# Substitutions in an antibody Fv modelled against a Mycolicibacterium phocaicum protein

The target was an allene oxide cyclase barrel-like domain-containing protein from Mycolicibacterium phocaicum.

Target sequence: MSTTPGRPAWTSGLPGPGDQFIFSGDVFDRQGGTKLGRTAGQCTTLSGNATSGDVSCTETFILDGGQISVQTLADRAAVFSKGETVPMSIVGGSGKYSKARGDGTVQVPPEVPNQTDANFVLNVLTN

Starting Fv, numbered sequentially along each chain: VH: EVQLVESGGGLVRPGRSLRLSCTVSGFTFRNSFMSWVRQAPGKGLEWISFIRNAFFFGTKEYAASVKGRFTISRDDSKNIAYLQMNSLKTEDTAVYYCTRLSPGFGSSGSTRAMDVWGQGTTVTVSS VL: DIQMTQSPSSLSASVGDRVTITCRTSQDIYSYLAWYQQKPGKAPKLLIFDADNLHTGVPSRFSGSGSGTVFTLTISSLQPEDFAAYYCQQGYRKRLTFGQGTRLEIK

Computed backbone of the complex, before any changes:
Amino acid sequence: MSTTPGRPAWTSGLPGPGDQFIFSGDVFDRQGGTKLGRTAGQCTTLSGNATSGDVSCTETFILDGGQISVQTLADRAAVFSKGETVPMSIVGGSGKYSKARGDGTVQVPPEVPNQTDANFVLNVLTN
Amino acid sequence: EVQLVESGGGLVRPGRSLRLSCTVSGFTFRNSFMSWVRQAPGKGLEWISFIRNAFFFGTKEYAASVKGRFTISRDDSKNIAYLQMNSLKTEDTAVYYCTRLSPGFGSSGSTRAMDVWGQGTTVTVSS
Amino acid sequence: DIQMTQSPSSLSASVGDRVTITCRTSQDIYSYLAWYQQKPGKAPKLLIFDADNLHTGVPSRFSGSGSGTVFTLTISSLQPEDFAAYYCQQGYRKRLTFGQGTRLEIK
């Protein structure tokens, strides 16, 4: 059996595989607009170093009448450094969104101080 | 106990350089965003710079008044934030405060405000 | 950069008074505004974040309100320890800015 000891001390604070960013907040129709619900999720670094690597993110939106869940695999720099719009998948829902399908995008605006606010476009198919 | 302790202030002639240090204890420094704010004698507060954590690539922002002359940096292995001040001018004379801008990942607290402040270190630039 | 203008620049009040300080911004910052208190010779301390959330340990006589471009800090019944300078700060854009400050003096 090969066991990996707990990850060694940070290499100069650089993120590595398994490092996680956990977030929660409110959902608005636009930044500072009308509250639509709540959200929470996580991003996990899968590969890379200070300048590169992949990130896997999941997020669930708690909205009036149900939930919608999304996920993406993206370049960490594209999302969290360059502020690029990246695709994401609608992987399901609950309540009135129980048959939710579709795709969407996420963009983390580079102009905000904490880079935890994000713009989502979700193309939800329900049938 | 959460503490930020600034050091490295002093009297310096115009055109010279100083490096300020901010030693951090009592919280997970590597997850935080760190910031510098100054206050000239008898004047108000002026934000100078902040630096993000490694998940956000250690990206940095500067006030227009210091961009190109000042450099913020951090050493996560030592829990120290730095402000390198080059080409100092008499109008840079101020008390310099180290601040915490982000309380860390997953926090519901504000990441757009400075919730912890050091006691400040005085920089005097005069001929 | 987003300009922040506080009014009044200074005011005098008595212990027990209700005081309101206004912060106006040059553009919409939604609710991303913080208020700080600074006593002479001391570092500032955070009072209010996100326009109306009281920071831990701040007395309930302090409150904040507003959104968009106009924000207020209210002290419902002044105490002797409340005579200080007060600053607003926007956290909407990455180049953070402070208001010029309001000095609250004992009458």

Every structure and binding outcome described here was predicted by computation, and none was measured.

Mutant 1. Tyrosine in place of VL Leu96, in CDR-L3, was predicted to be tolerated. The starting design could not be placed reliably on the target, whereas in the mutant the tyrosine lay against target Pro113. This contact brought no clear benefit, and the starting design remained the running best.

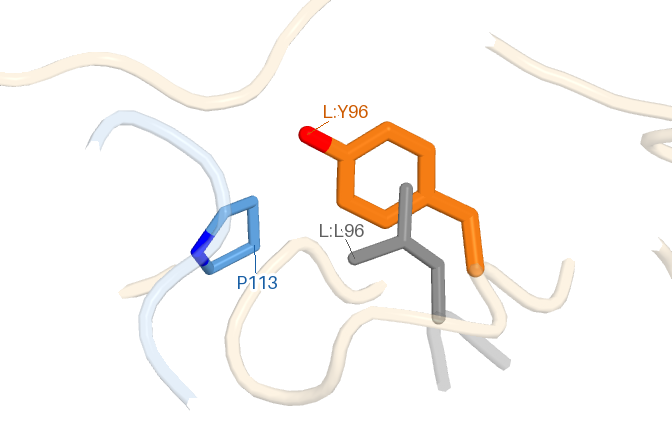
Tyrosine in place of VL Leu96 near target Pro113, with the old side chain gray, the new one orange and target residues blue. Each close-up shows one of several predicted models, with close polar atoms joined by dashes; only those that persist from model to model count as bonds in the text.

Mutant 2. Aspartate in place of VL Tyr30, in CDR-L1, was predicted to be damaging. A large aromatic side chain became a small charged one, but neither design had a dependable binding geometry, so no contact could explain the decline. Tyrosine was retained.

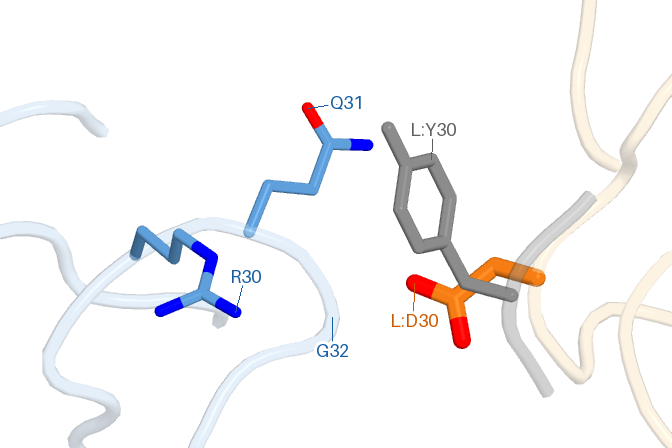
Aspartate in place of VL Tyr30, with target Arg30, Gln31 and Gly32.

Mutant 3. With isoleucine in place of VH Phe56, in CDR-H2, the predicted effect was neutral. The position stayed hydrophobic and the orientation of the Fv stayed uncertain, so little could be learned about the ring's role. The running best was unchanged.

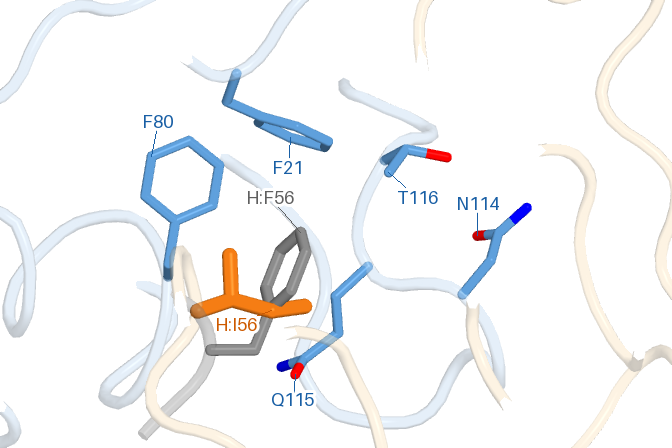
Isoleucine in place of VH Phe56, with target Phe21, Phe80 and Gln115.

Mutant 4. Leucine in place of VH Phe57, also in CDR-H2, was predicted to be advantageous. A credible complex emerged, with the leucine resting on target Ala50 and Thr51 and on the helical residues Arg76 and Ala77. A smaller nonpolar side chain may have fitted this surface more easily than the ring. This mutant became the running best.

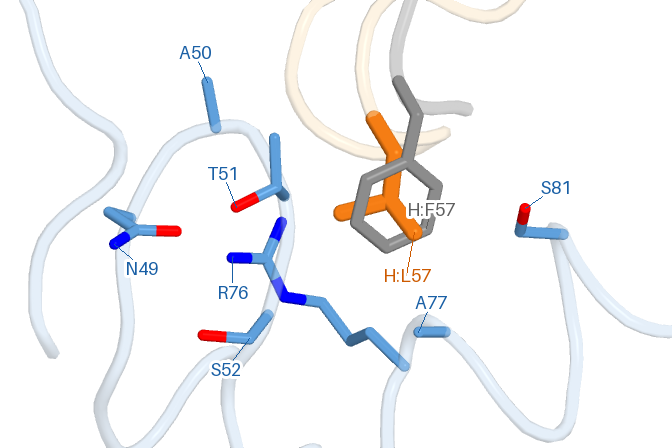
Leucine in place of VH Phe57, with target Ala50, Thr51, Arg76 and Ala77.

Mutant 5. Tyrosine in place of VH Phe33, in CDR-H1, was tolerated in the prediction. Phenylalanine had packed against target Asn114, while tyrosine only grazed Pro113, Asn114 and Gln115. VH Arg112 also lost its hydrogen bond to target Asn114. The added hydroxyl offered no evident gain and was not adopted.

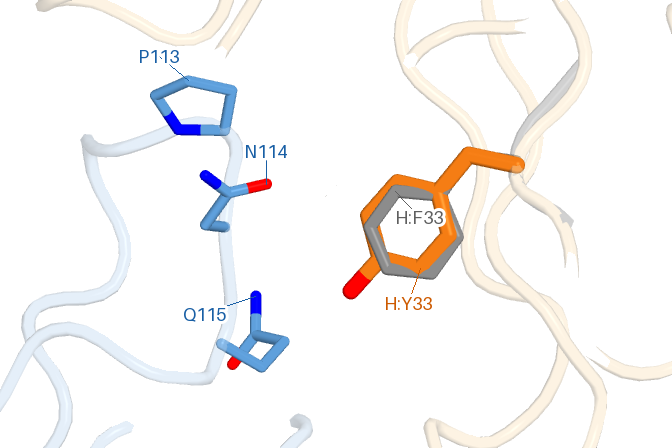
Tyrosine in place of VH Phe33, with target Pro113, Asn114 and Gln115.

Mutant 6. Leucine in place of VH Arg112 (CDR-H3) and phenylalanine in place of VL Gly91 (CDR-L3) were together predicted to be advantageous. Leucine preserved the packing on target Pro113 and Asn114 but gave up arginine's hydrogen bond to Asn114 and salt bridge with Asp117. Phenylalanine, like glycine, only brushed target Pro113. The Fv shifted, bringing VH Phe55 onto target Asp19 and Gln20 and breaking the salt bridge between VL Arg93 and target Glu111. Neither substitution could be credited separately, and both entered the running best.

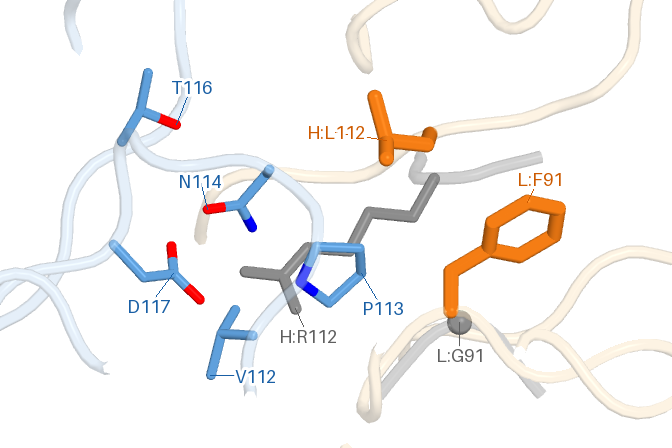
Leucine in place of VH Arg112 and phenylalanine in place of VL Gly91, with target Pro113, Asn114 and Asp117.

Mutant 7. The prediction for arginine in place of VL Tyr32, in CDR-L1, was that it would be tolerated. A hydrogen bond to target Asp117 became a salt bridge, while VL Tyr30 lost contact with target Gln31. Pairing charges need not help when both must shed water to meet. Tyrosine was kept.

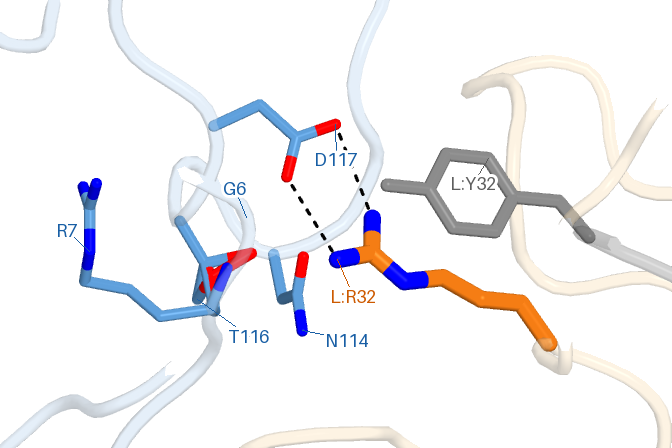
Arginine in place of VL Tyr32, with target Asn114, Thr116 and Asp117.

Mutant 8. Restoring phenylalanine in place of VH Leu57 was predicted to be damaging. The ring covered the same target residues, Thr51, Arg76 and Ala77, and added Ala50 and Ser81, but VH Phe55 left target Asp19 and Gln20. The extra bulk may have displaced the rest of CDR-H2. Leucine stayed.

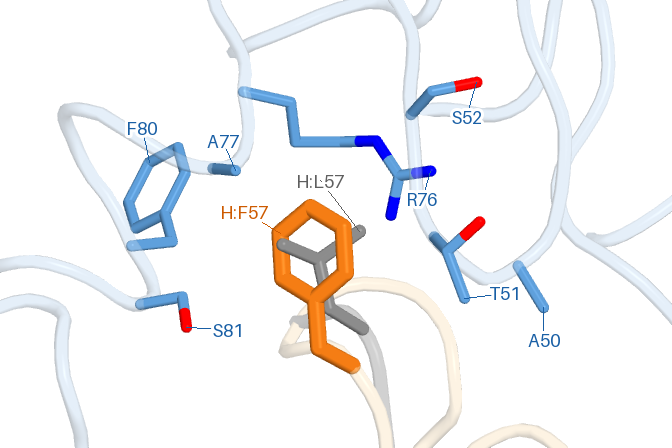
Phenylalanine in place of VH Leu57, with target Thr51, Arg76, Ala77 and Ser81.

Mutant 9. An advantageous effect was predicted for isoleucine in place of VH Asn53, in CDR-H2. Asparagine had only skimmed target Trp10, and isoleucine did no more at Thr11. Nearby, VH Arg52 gained a hydrogen bond to the backbone of target Val112 and VH Leu57 reached target Phe80, although VL Tyr32 released target Asp117. The benefit was perhaps indirect, through the seating of the loop. Isoleucine was carried forward.

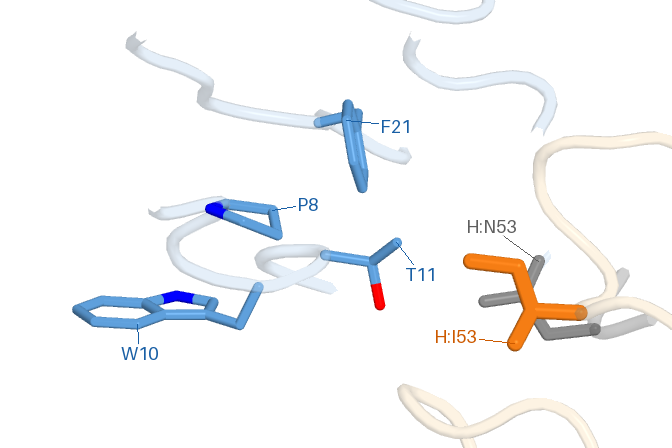
Isoleucine in place of VH Asn53, with target Trp10 and Thr11.

Mutant 10. Arginine in place of VL Tyr32, on this new background, was predicted to be tolerated. The tyrosine had now been hydrogen-bonded to target Gln31, and arginine again formed a salt bridge with Asp117. Either polar interaction seemed to serve about equally, and the running best stood.

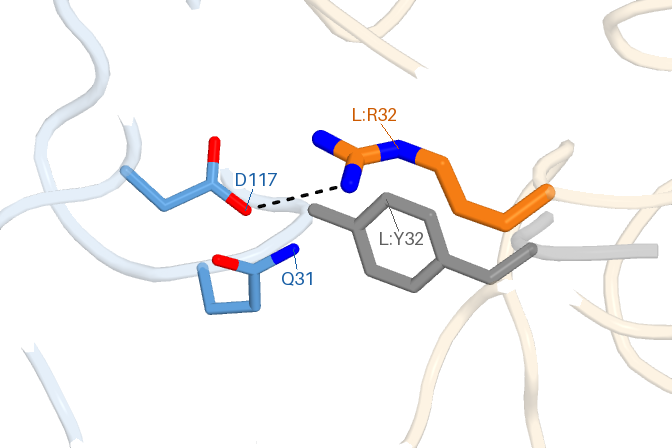
Arginine in place of VL Tyr32, with target Gln31 and Asp117.

Mutant 11. Asparagine in place of VH Leu57 was predicted to be damaging. Leucine's packing against target Thr51, Arg76, Ala77 and Phe80 gave way to contact with Ala50 and hydrogen bonds to Arg76 and Ser81. Since the two side chains are similar in size, the site appeared to prefer nonpolar surface to polar bonding. The substitution was discarded.

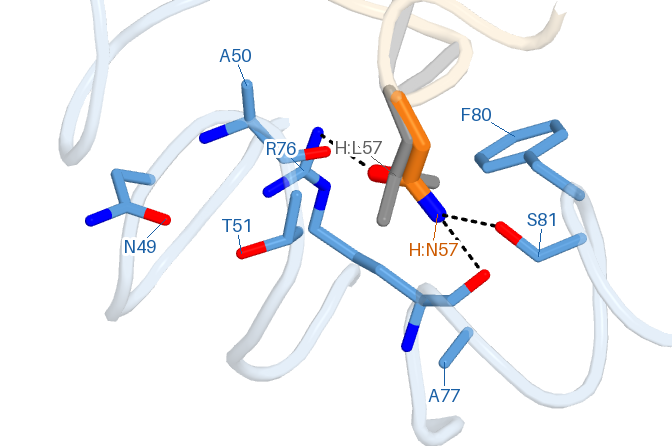
Asparagine in place of VH Leu57, with target Ala50, Arg76, Phe80 and Ser81.

Mutant 12. For tryptophan in place of VL Phe91, the predicted effect was damaging. The larger ring packed on target Asn114, where phenylalanine had only glanced off Pro113. Despite other gains, VL Leu96 lost target Pro113, VH Arg52 lost its bond to target Val112, and VH Leu57 lost target Phe80. The indole may have been too bulky beside this target loop, and phenylalanine remained.

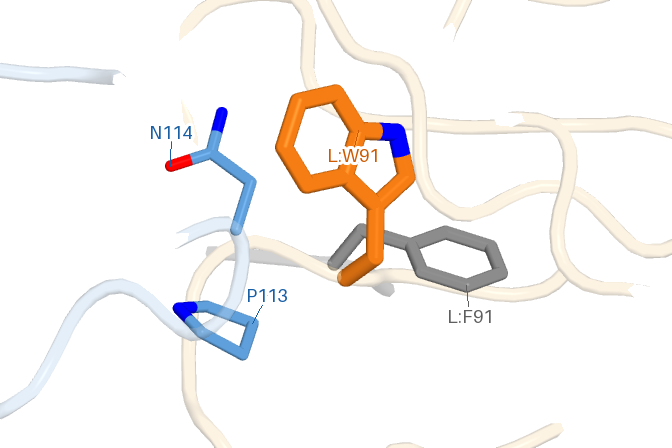
Tryptophan in place of VL Phe91, with target Pro113 and Asn114.

Mutant 13. Isoleucine in place of VL Tyr30 was predicted to be tolerated. Both side chains lay against the target loop at Gln31 and Gly32, suggesting that nonpolar bulk sufficed without a ring or hydroxyl. The running best did not change.

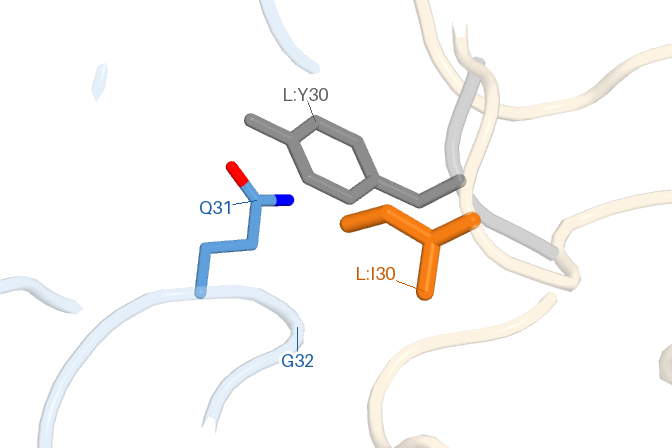
Isoleucine in place of VL Tyr30, with target Gln31 and Gly32.

Mutant 14. Lysine in place of VH Arg52 (CDR-H2), combined with leucine in place of VL Tyr32, was predicted to be severely damaging. Arginine had hydrogen-bonded to the backbone of both target Val112 and Pro113. Lysine kept the Pro113 bond and the packing on Gln115, and added a bond to Gln115. Leucine lost tyrosine's bond to target Gln31 and found no stable partner. VH Ala54, Leu57 and Thr59 also lost contacts with the target helix. Either substitution could have been responsible, and neither was kept.

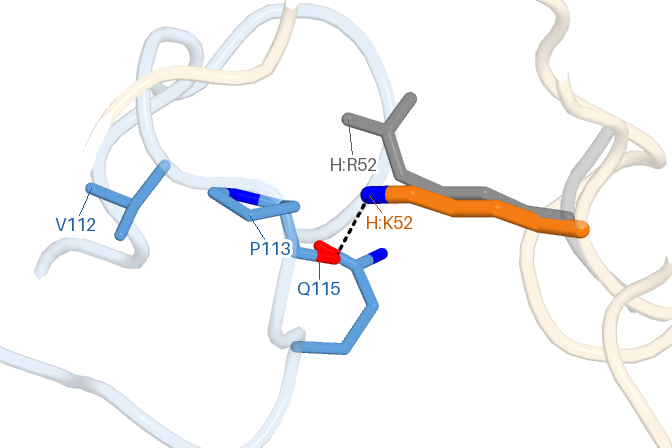
Lysine in place of VH Arg52, from the mutant that also carried leucine in place of VL Tyr32, with target Val112, Pro113 and Gln115.

Mutant 15. Aspartate in place of VH Phe56 was predicted to be highly damaging. The ring had nestled against target Phe21, Phe80, Gln115 and Thr116, and without it the Fv could no longer be positioned reliably. A carboxylate would be costly to bury in this partly aromatic site, which was consistent with the earlier tolerance of isoleucine. Phenylalanine was retained.

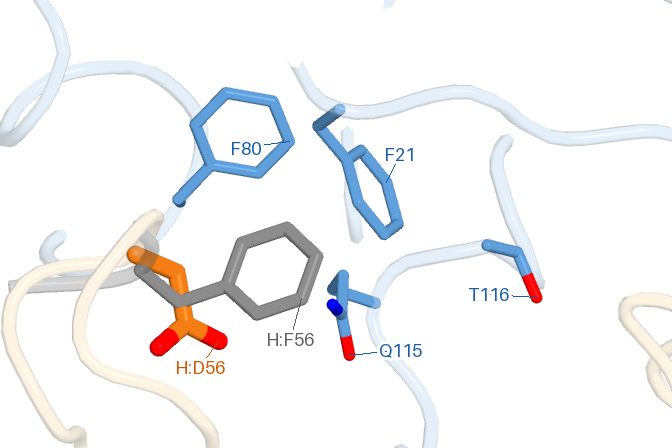
Aspartate in place of VH Phe56, with target Phe21, Phe80, Gln115 and Thr116.

Mutant 16. Serine in place of VH Phe105, in CDR-H3, was predicted to be advantageous. Phenylalanine had packed on target Arg7 and Pro8, whereas serine made no lasting contact. Elsewhere, VH Phe33 met target Asn114, VL Tyr92 met target Val112 and VL Tyr32 bonded to target Asp117, while VH Arg52 lost its bond to target Val112. Removing the ring may have let the other loops settle. Serine joined the running best.

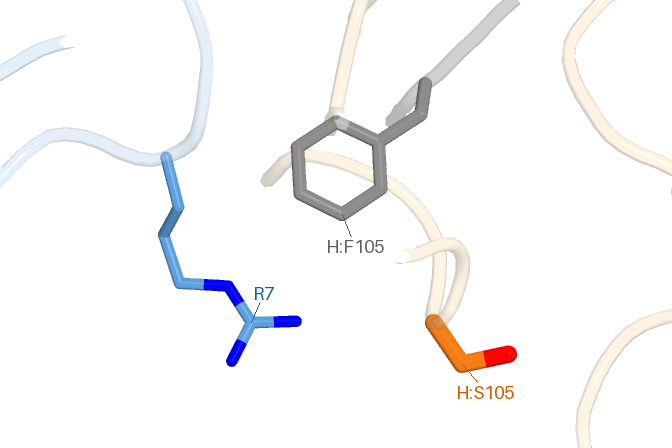
Serine in place of VH Phe105 near target Arg7, with the previous binder superimposed on the new pose.

Mutant 16 was the best design overall, with a confidently modelled interface and a large predicted advantage over the start. It carried VH Ile53, Leu57, Ser105 and Leu112, and VL Phe91.

Final Fv: VH: EVQLVESGGGLVRPGRSLRLSCTVSGFTFRNSFMSWVRQAPGKGLEWISFIRIAFFLGTKEYAASVKGRFTISRDDSKNIAYLQMNSLKTEDTAVYYCTRLSPGSGSSGSTLAMDVWGQGTTVTVSS VL: DIQMTQSPSSLSASVGDRVTITCRTSQDIYSYLAWYQQKPGKAPKLLIFDADNLHTGVPSRFSGSGSGTVFTLTISSLQPEDFAAYYCQQFYRKRLTFGQGTRLEIK

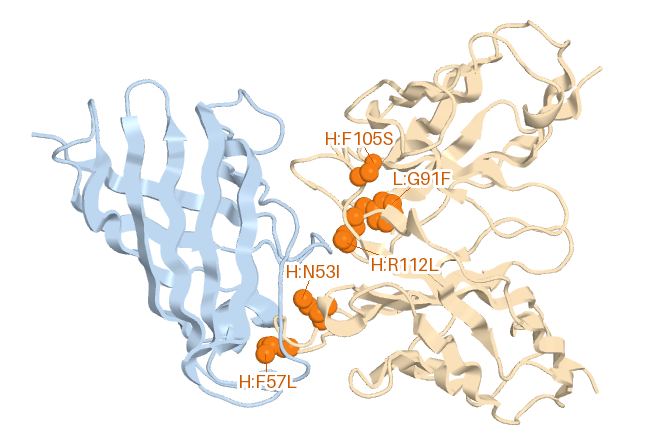
The final complex, with the target pale blue, the binder pale orange and side chains that differ from the start as orange spheres.

The predictions favored a hydrophobic CDR-H2. VH Phe55 and Phe56 shared target Phe21 and Phe80, VH Leu57 rested on target Arg76 and Ala77, and the backbone of VH Ala54 and Phe55 hydrogen-bonded to target Arg76. VH position 56 called for nonpolar bulk, position 57 for a medium-sized aliphatic residue, and position 53 for isoleucine over asparagine.

The other main anchor was the target loop from Glu111 to Asp117. VH Phe33, Phe50 and Leu112 and VL Leu96 supplied nonpolar packing around target Pro113 and Asn114, while VH Arg52 and the backbone of VL Lys94 bonded to the loop's main chain. At the edges, the models favored a polar residue able to reach target Asp117 or Gln31 at VL position 32, tyrosine or isoleucine at VL position 30, and serine over phenylalanine at VH position 105.

The predictions argued against aspartate at VH position 56 or VL position 30, asparagine or phenylalanine at VH position 57, tryptophan at VL position 91, and the pairing of VH Lys52 with VL Leu32. Overall, they favored nonpolar side chains of suitable size, and added salt bridges or hydrogen bonds did not by themselves improve predicted binding.